Client: What is the target, and where does the binder sit on it?

The target sequence is: MSTKTQMEELLENAFSPIFMEVRDVSEAHAGHAGARPGEETHFEVDIISATFAGKSRVQSHRLIHEILQPLLRTTVHALALNVKSS

The starting minibinder, 94 residues long, is: QRQEEEEEREKNRLLDNAYRRYRQIVRRDGPDLEEFEQQAEEIRRLRAELRYILRNFRLSPSERRILRFQQEFLDDLFEEQEEEERRLLREQQQ

Structure prediction before any mutation:
Amino acid sequence: MSTKTQMEELLENAFSPIFMEVRDVSEAHAGHAGARPGEETHFEVDIISATFAGKSRVQSHRLIHEILQPLLRTTVHALALNVKSS
Amino acid sequence: QRQEEEEEREKNRLLDNAYRRYRQIVRRDGPDLEEFEQQAEEIRRLRAELRYILRNFRLSPSERRILRFQQEFLDDLFEEQEEEERRLLREQQQ
């Protein structure tokens, strides 16, 4: 199961988002010496969920990082988030 | 060509280090009073490193977006930690 799919499952299970888009942007880095085809290391996430209502941007980002820790500890190097409650 | 490859390797080394430090900072619970100065310095040093990378290397659009995002988050985190420090100091005086 791909890292993108694993990320989607973790976020869906935790936040039941009304909208979610997970983008693997690792290939935009393919021009540098460390890039390998097929490695899913850099992601951008847009997510909208009522679970973020009343939370600061810092609180919301930390919650997402906590949920994604299994991936951030292994394969995901970098993550950018756009988080909304509605 | 060889100089461009050396610059790309240095960029990637700095990015990998910055990404790792960012993940460590985001993972931490907020500092208690004893730790505020140490964590603030860690945040300031990472912010300076991100500025250095953004100013001195050619970045892909996604690399730039991720670093800009990390800058914005670190600014927010720094502000929230300073406010929390002030709150704890007020509580200590009561």
């Amino acid at each position: 199961m791909s890292t993108k799919t694993q990320m989607e499952e973790l976020l869906e299970n935790a936040f039941s988002p009304i909208f979610m888009e997970v983008r693997d942007v690792s290939e935009a880095h393919a021009g540098h010496a460390g890039a390998r085809p097929g490695e899913e290391t850099h992601f951008e996430v847009d997510i909208i969920s009522a679970t973020f209502a009343g939370k600061s941007r810092v609180q919301s980002h930390r919650l997402i990082h906590e949920i994604l820790q299994p991936l951030l500890r292994t394969t995901v190097h970098a993550l950018a988030l756009n988080v909304k409650s509605s | 060509q060889r100089q461009e490859e050396e610059e790309e390797r240095e960029k990637n080394r700095l990015l990998d280090n910055a990404y790792r430090r960012y993940r460590q900072i985001v993972r931490r619970d907020g500092p208690d009073l004893e730790e505020f100065e140490q964590q603030a310095e860690e945040i300031r040093r990472l912010r300076a490193e991100l500025r250095y990378i953004l100013r001195n290397f050619r970045l892909s659009p996604s690399e730039r977006r991720i670093l800009r995002f990390q800058q914005e988050f670190l600014d927010d985190l720094f502000e929230e930690q300073e406010e929390e420090e002030r709150r704890l100091l007020r509580e200590q005086q009561q």

Consultant: The target is BolA, a DNA-binding transcriptional regulator from Alphaproteobacteria. The site spans a helical stretch that includes Arg57, Val58, His61, Arg62 and His65, strands carrying His42, Glu44 and Ala78 to Leu81, and nearby loops. The binder meets it mainly with its first and third helices. Every structure and outcome here is a computed prediction, unconfirmed by experiment.

Client: The binder's Glu80, in the third helix, hydrogen-bonds to target Ser56 and rests against Val58. Can the Glu80Ile variant out-bind the start?

Consultant: No, it is predicted to fall short. Isoleucine still touches Val58, but its side chain cannot bond to Ser56, which probably explains the loss. The starting sequence remains the working design, the one each replacement is made on and compared with.

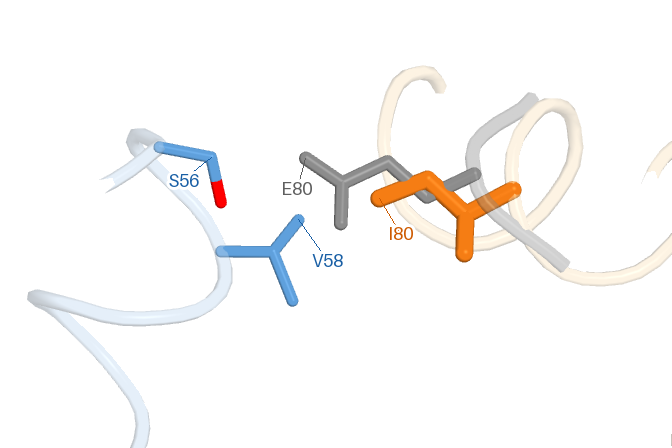
Glu80Ile beside target Ser56 and Val58, with the old side chain gray, the new one orange and target residues blue. Dashes in these pictures mark polar contacts in a single prediction; some don't hold up in repeat predictions, and the text doesn't count them.

Client: Phe73, in the same helix, lies against target Val58 and His61. Suppose someone swaps in Phe73Met. Is that an upgrade?

Consultant: No, more of a wash in the predictions, so Phe73 stays. Methionine keeps both contacts and reaches target Arg57, while binder Tyr22 and Val26 pick up His61. A flexible hydrophobic chain seems to serve about as well as the phenyl ring.

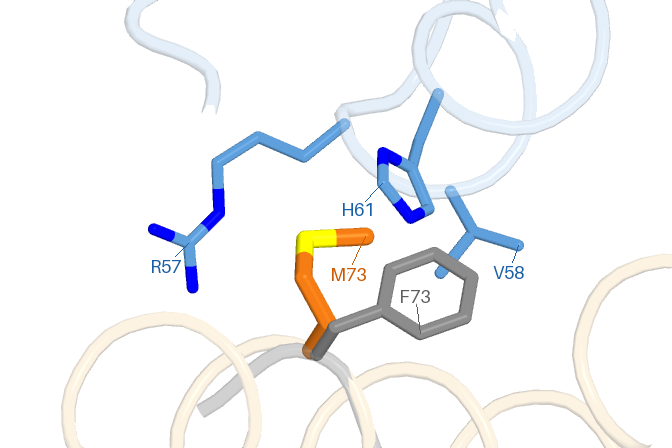
Phe73Met with target Arg57, Val58 and His61.

Client: Tyr19, in the first helix, touches target His42, His77 and Ala78. Is the binder worse after Tyr19Arg?

Consultant: Yes, it is expected to bind worse. Arginine hydrogen-bonds to His42 and still meets His77, but loses Ala78, and binder Arg23 loses its bond to the His77 backbone. The flat aromatic ring probably covers this patch better.

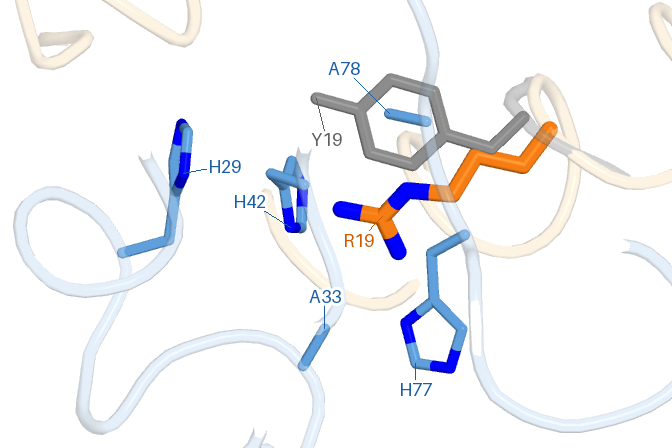
Tyr19Arg near target His42, His77 and Ala78.

Client: Back to Phe73 and its contacts with target Val58 and His61. Can Phe73Trp out-bind the working design?

Consultant: Yes, the prediction is that it can, and Trp73 joins the working design. Tryptophan keeps both contacts, leans on target Arg57 and hydrogen-bonds to its backbone. Binder Tyr22 and Val26 also engage His61. Methionine makes similar contacts without a benefit, so the larger ring and its hydrogen-bonding NH are the likely difference.

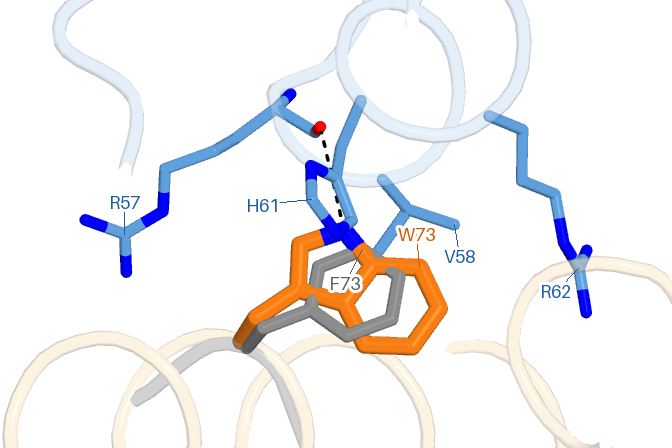
Phe73Trp among target Arg57, Val58, His61 and Arg62.

Client: Asp29 sits in a binder loop with no lasting target contact. Would Asp29Arg be an upgrade?

Consultant: No, computed binding is about level, so Asp29 stays. Arginine finds no steady partner either, though the backbone of binder Ile25 gains a bond to target Arg62. The charge here appears to matter little.

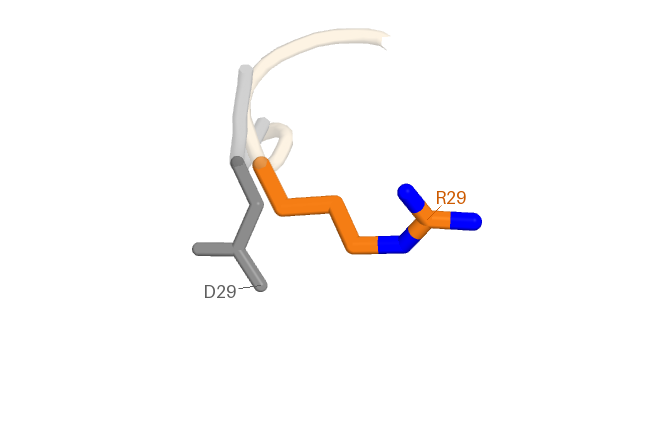
Asp29Arg, with no target residue close enough to show.

Client: Ile66, in the third helix, nestles against target His42, Ala78 and Ala80. Is the binder worse after Ile66Val?

Consultant: Yes, predicted binding is far worse. Valine loses His42 and only grazes the two alanines. It is just one carbon smaller, but alanines protrude so little that the binder probably needs that extra reach.

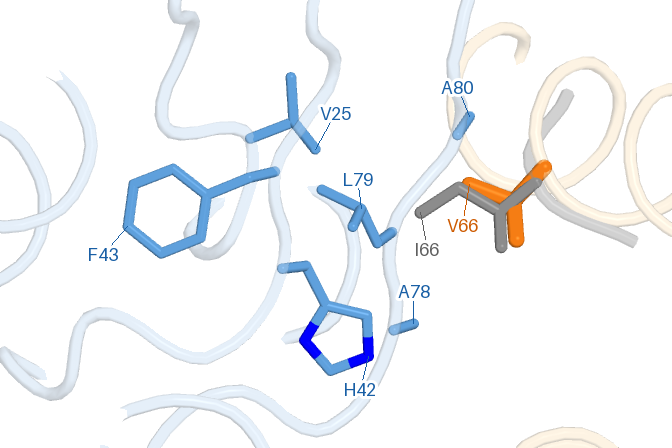
Ile66Val facing target His42, Ala78 and Ala80.

Client: The binder's loop residue Ser60 hydrogen-bonds to target Glu27. Can Ser60Thr beat the working design?

Consultant: No, the modelled result is a tie, and serine stays. Threonine gives up that bond and brushes target Ala28 and His29, while the first helix gains contacts with target Gly31 and Ala33. Either the bond is worth little or those gains offset it.

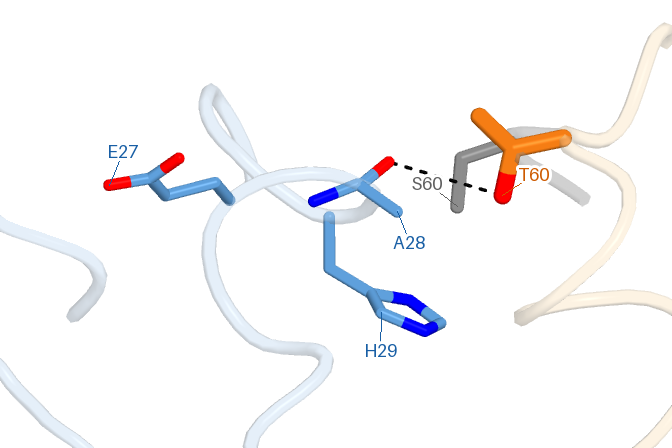
Ser60Thr beside target Glu27, Ala28 and His29.

Client: Gln70, in the third helix, only skims target Leu79. Suppose someone swaps in Gln70Lys. Does binding benefit?

Consultant: No, it is a large predicted downgrade. Lysine adds a hydrogen bond to the Leu79 backbone, while binder Tyr19 loses target His42. The contacts hardly explain so large a drop, though partly burying a charge may cost more than the bond returns.

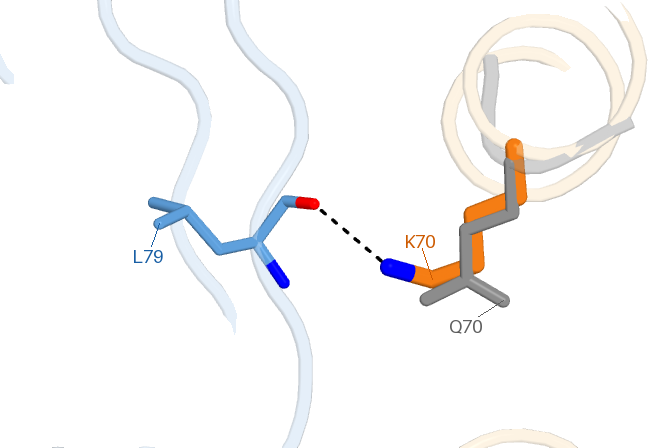
Gln70Lys next to target Leu79.

Client: Arg27, at the end of the first helix, rests on target Gln69. Is the binder worse after Arg27Asp?

Consultant: Yes, it is modelled as binding worse. Aspartate hydrogen-bonds to target His65 and Gln69, but binder Tyr19 loses target His42 and binder Arg23 loses target Leu72. The new bonds may come at the expense of packing along the helix.

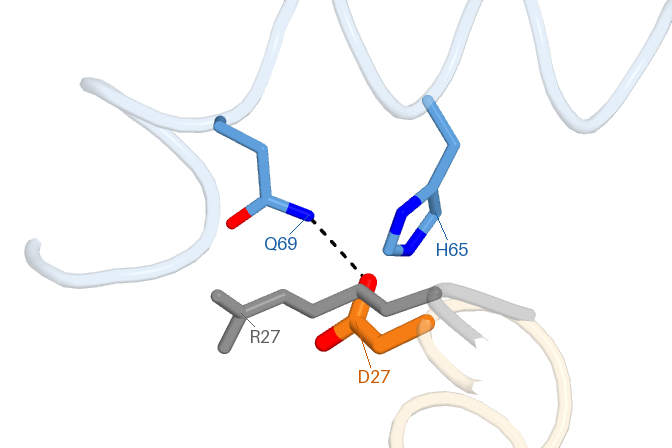
Arg27Asp with target His65 and Gln69.

Client: With Trp73 in place, binder Glu80 still bonds to target Ser56 and touches Val58. Can Glu80Ile out-bind the working design in this setting?

Consultant: No, it falls far short in the predictions. Isoleucine again keeps Val58 and forfeits Ser56. Losing in both settings suggests that this position needs its polar group.

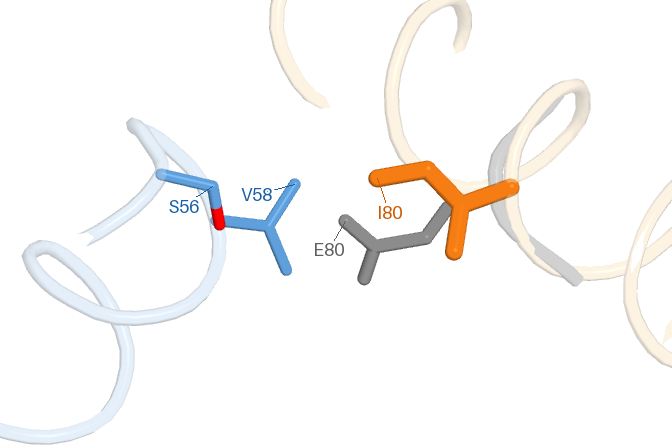
Glu80Ile, again with target Ser56 and Val58.

Client: Ile25, in the first helix, has only a glancing contact with target Arg62. Would Ile25Glu be an upgrade?

Consultant: No, a steep downgrade is expected. Glu25 bonds to Arg62 through its backbone but forms no salt bridge, and binder Tyr19 and Arg23 lose target His42 and Leu72, respectively. Isoleucine may help seat the helix, an indirect role that its own contact doesn't reveal.

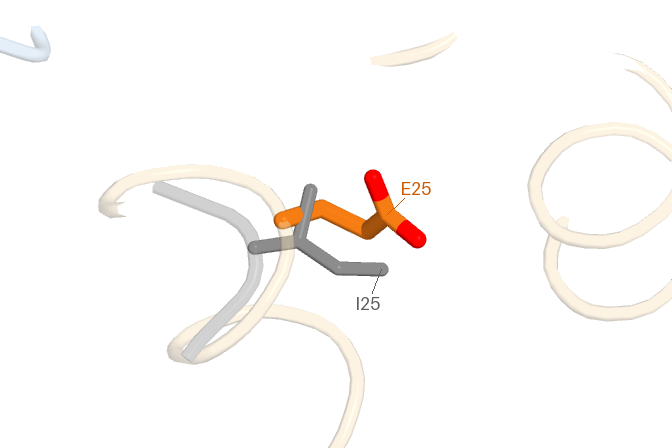
Ile25Glu, with no target residue near enough to be drawn.

Client: Arg23, also in the first helix, lies on target Leu72 and hydrogen-bonds to the His77 backbone. Is the binder worse after Arg23Trp?

Consultant: Yes, computed binding is much worse. Tryptophan keeps Leu72 but loses the backbone bond. Binder Val26 also parts from target Arg62, and binder Arg27 from target Gln69, so the bulky ring may displace the end of the helix.

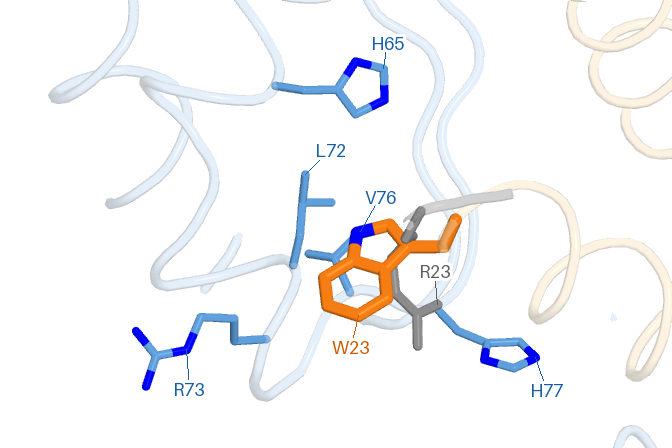
Arg23Trp near target His65, Leu72 and His77.

Client: Can a smaller replacement for that same arginine, Arg23Thr, out-bind the working design?

Consultant: No, it too is predicted to fall far short. Threonine scarcely reaches target His77, losing both the bond and Leu72. Together, these variants suggest that the position needs arginine's combination of length and a hydrogen-bonding tip.

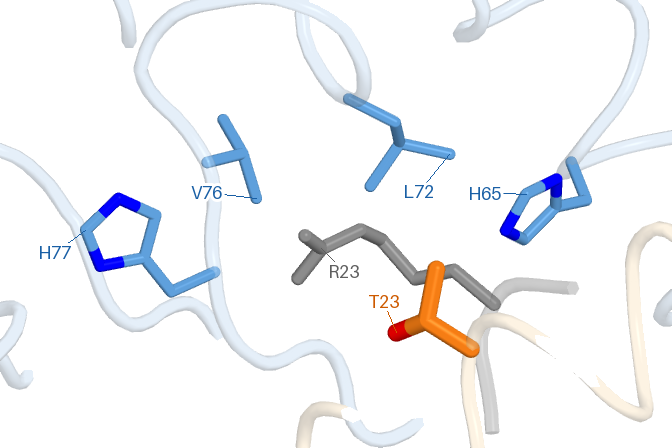
Arg23Thr near target Leu72, Val76 and His77.

Client: Next door, binder Tyr22 presses against target His61 and hydrogen-bonds to it. Suppose someone swaps in Tyr22Glu. Is that an upgrade?

Consultant: No, it is a major downgrade in modelled binding. Glutamate makes only faint contact with target His61 and His65, and binder Val26 loses His61 as well. A smaller, charged side chain probably cannot fill the space the ring occupies.

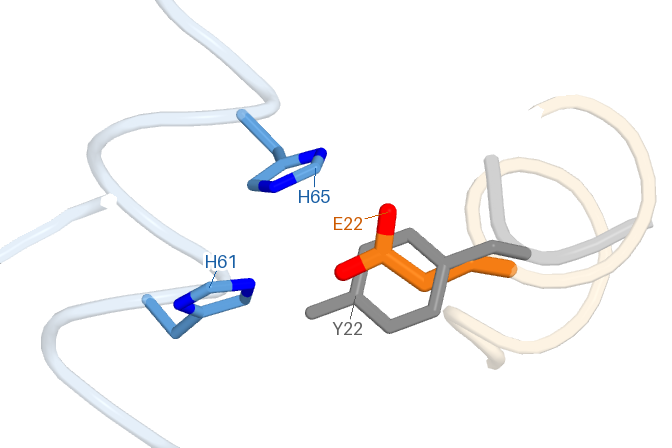
Tyr22Glu with target His61 and His65.

Client: Arg65, in the third helix, forms a salt bridge with target Glu44. Is the binder worse after Arg65Gln?

Consultant: Yes, weaker binding is predicted. Glutamine is shorter and neutral, and hardly meets Glu44. No other contact changes, so the missing charge pair is the likely cause.

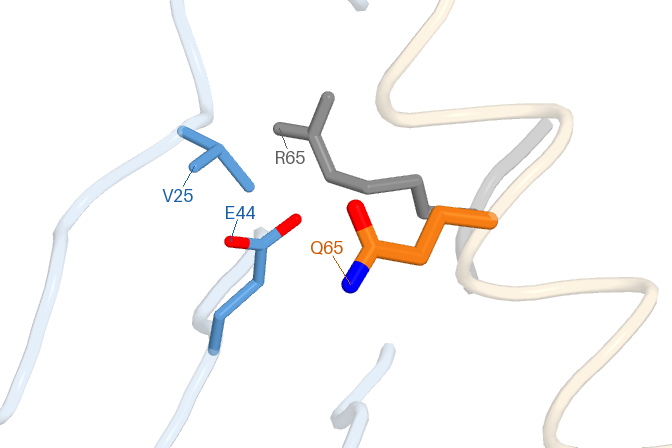
Arg65Gln beside target Val25 and Glu44.

Client: Phe69, one turn along, contacts target His61, Ala80 and Leu81. Can Phe69Asn out-bind the working design?

Consultant: Yes, it is predicted to, and Asn69 is carried forward. Asparagine keeps Ala80 and Leu81 and hydrogen-bonds to the Leu81 backbone. Binder Trp73 gains a bond to the target's Val58 backbone, although binder positions 22, 26 and 69 all lose His61. An amide suits a strand's exposed backbone, and the new bonds appear to outweigh the lost contacts.

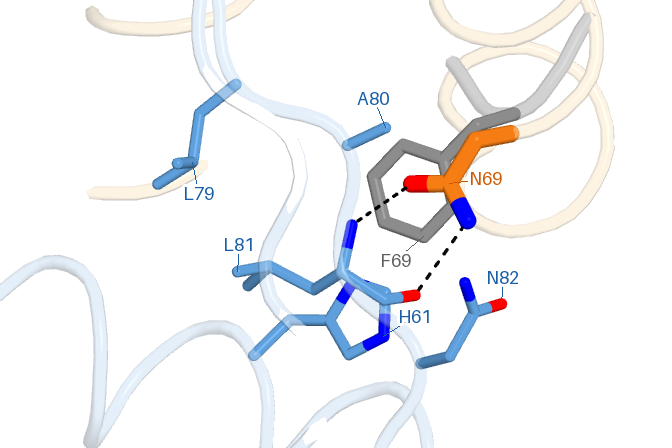
Phe69Asn with target His61, Ala80 and Leu81.

Client: Binder Gln70 still only brushes target Leu79. Would Gln70His be an upgrade?

Consultant: No, the computed outcome is a wash, so Gln70 stays. Histidine touches Leu79 just as lightly, and binder Asn69 loses its packing against target Leu81. Being mostly uncharged may be why histidine is tolerated where lysine is not.

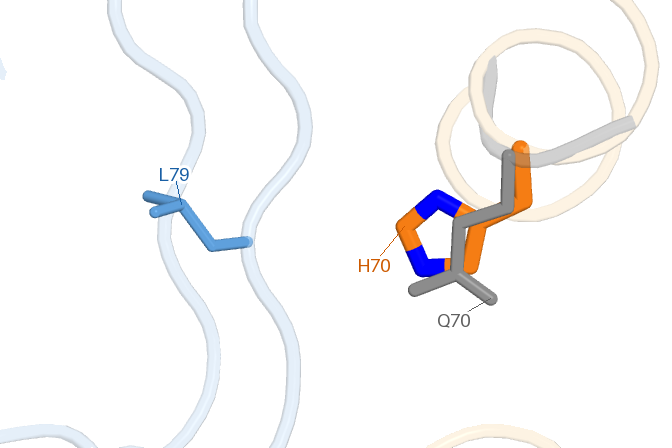
Gln70His next to target Leu79.

Client: Glu63, early in the third helix, has no stable target contact in the working design. Is the binder worse after Glu63Gln?

Consultant: No, it is expected to bind about the same, and Glu63 is kept. Glutamine also lacks a steady partner, while binder Ile66 adds a contact with target Leu79. This charge seems dispensable.

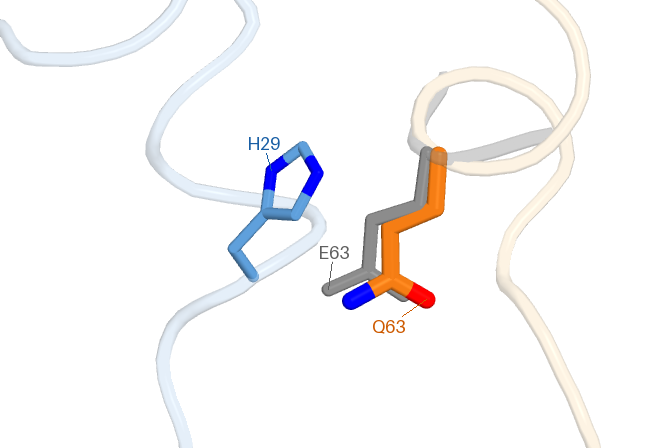
Glu63Gln near target His29.

Client: Arg20, in the first helix, likewise has no persistent target contact. Can Arg20Ala out-bind the working design?

Consultant: No, it ties in the predictions and is not adopted. Alanine makes no lasting contact, though binder Glu63 gains a hydrogen bond to target His29. The long side chain apparently adds little to the interface.

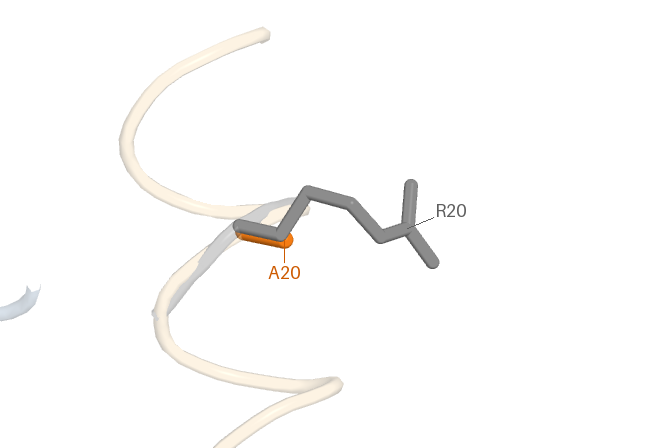
Arg20Ala, with no target residue close enough to appear.

Client: Which design comes out best overall?

Consultant: The one carrying Phe73Trp and Phe69Asn, which is predicted to bind far better than the start, with a confidently modelled interface.

Its sequence is: QRQEEEEEREKNRLLDNAYRRYRQIVRRDGPDLEEFEQQAEEIRRLRAELRYILRNFRLSPSERRILRNQQEWLDDLFEEQEEEERRLLREQQQ

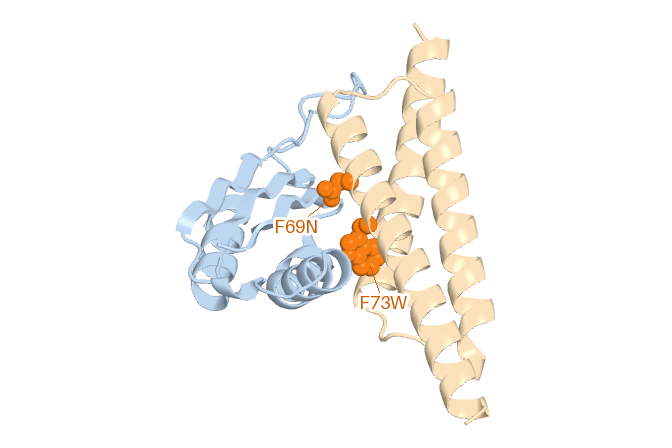
The whole final complex, with the target pale blue, the binder pale orange, and binder Asn69 and Trp73 as orange spheres.

Client: So what does this target want from a binder?

Consultant: The predictions favor side chains that both pack closely and hydrogen-bond to the target's backbone: tryptophan at binder position 73 against Arg57 and Val58, asparagine at 69 against Leu81, and arginine at 23 across Leu72 and His77.

Around these, they favor isoleucine at 66 to reach target His42, Ala78 and Ala80, and tyrosines at 19 and 22 against the target's histidines. They also favor keeping arginine at 65 for target Glu44 and glutamate at 80 for target Ser56. Binder Glu72 and Asp76 pair with target Arg57, though no variant tests them. The replacements at binder positions 20, 29, 60 and 63 make little difference.

The predictions argue against shortening position 66, removing the rings at 19 and 22, stripping the polar partners at 23, 65 and 80, placing lysine at 70, or putting acidic residues at 25 or 27. A new hydrogen bond alone is not enough: several variants gain one, lose packing elsewhere and are predicted to bind worse.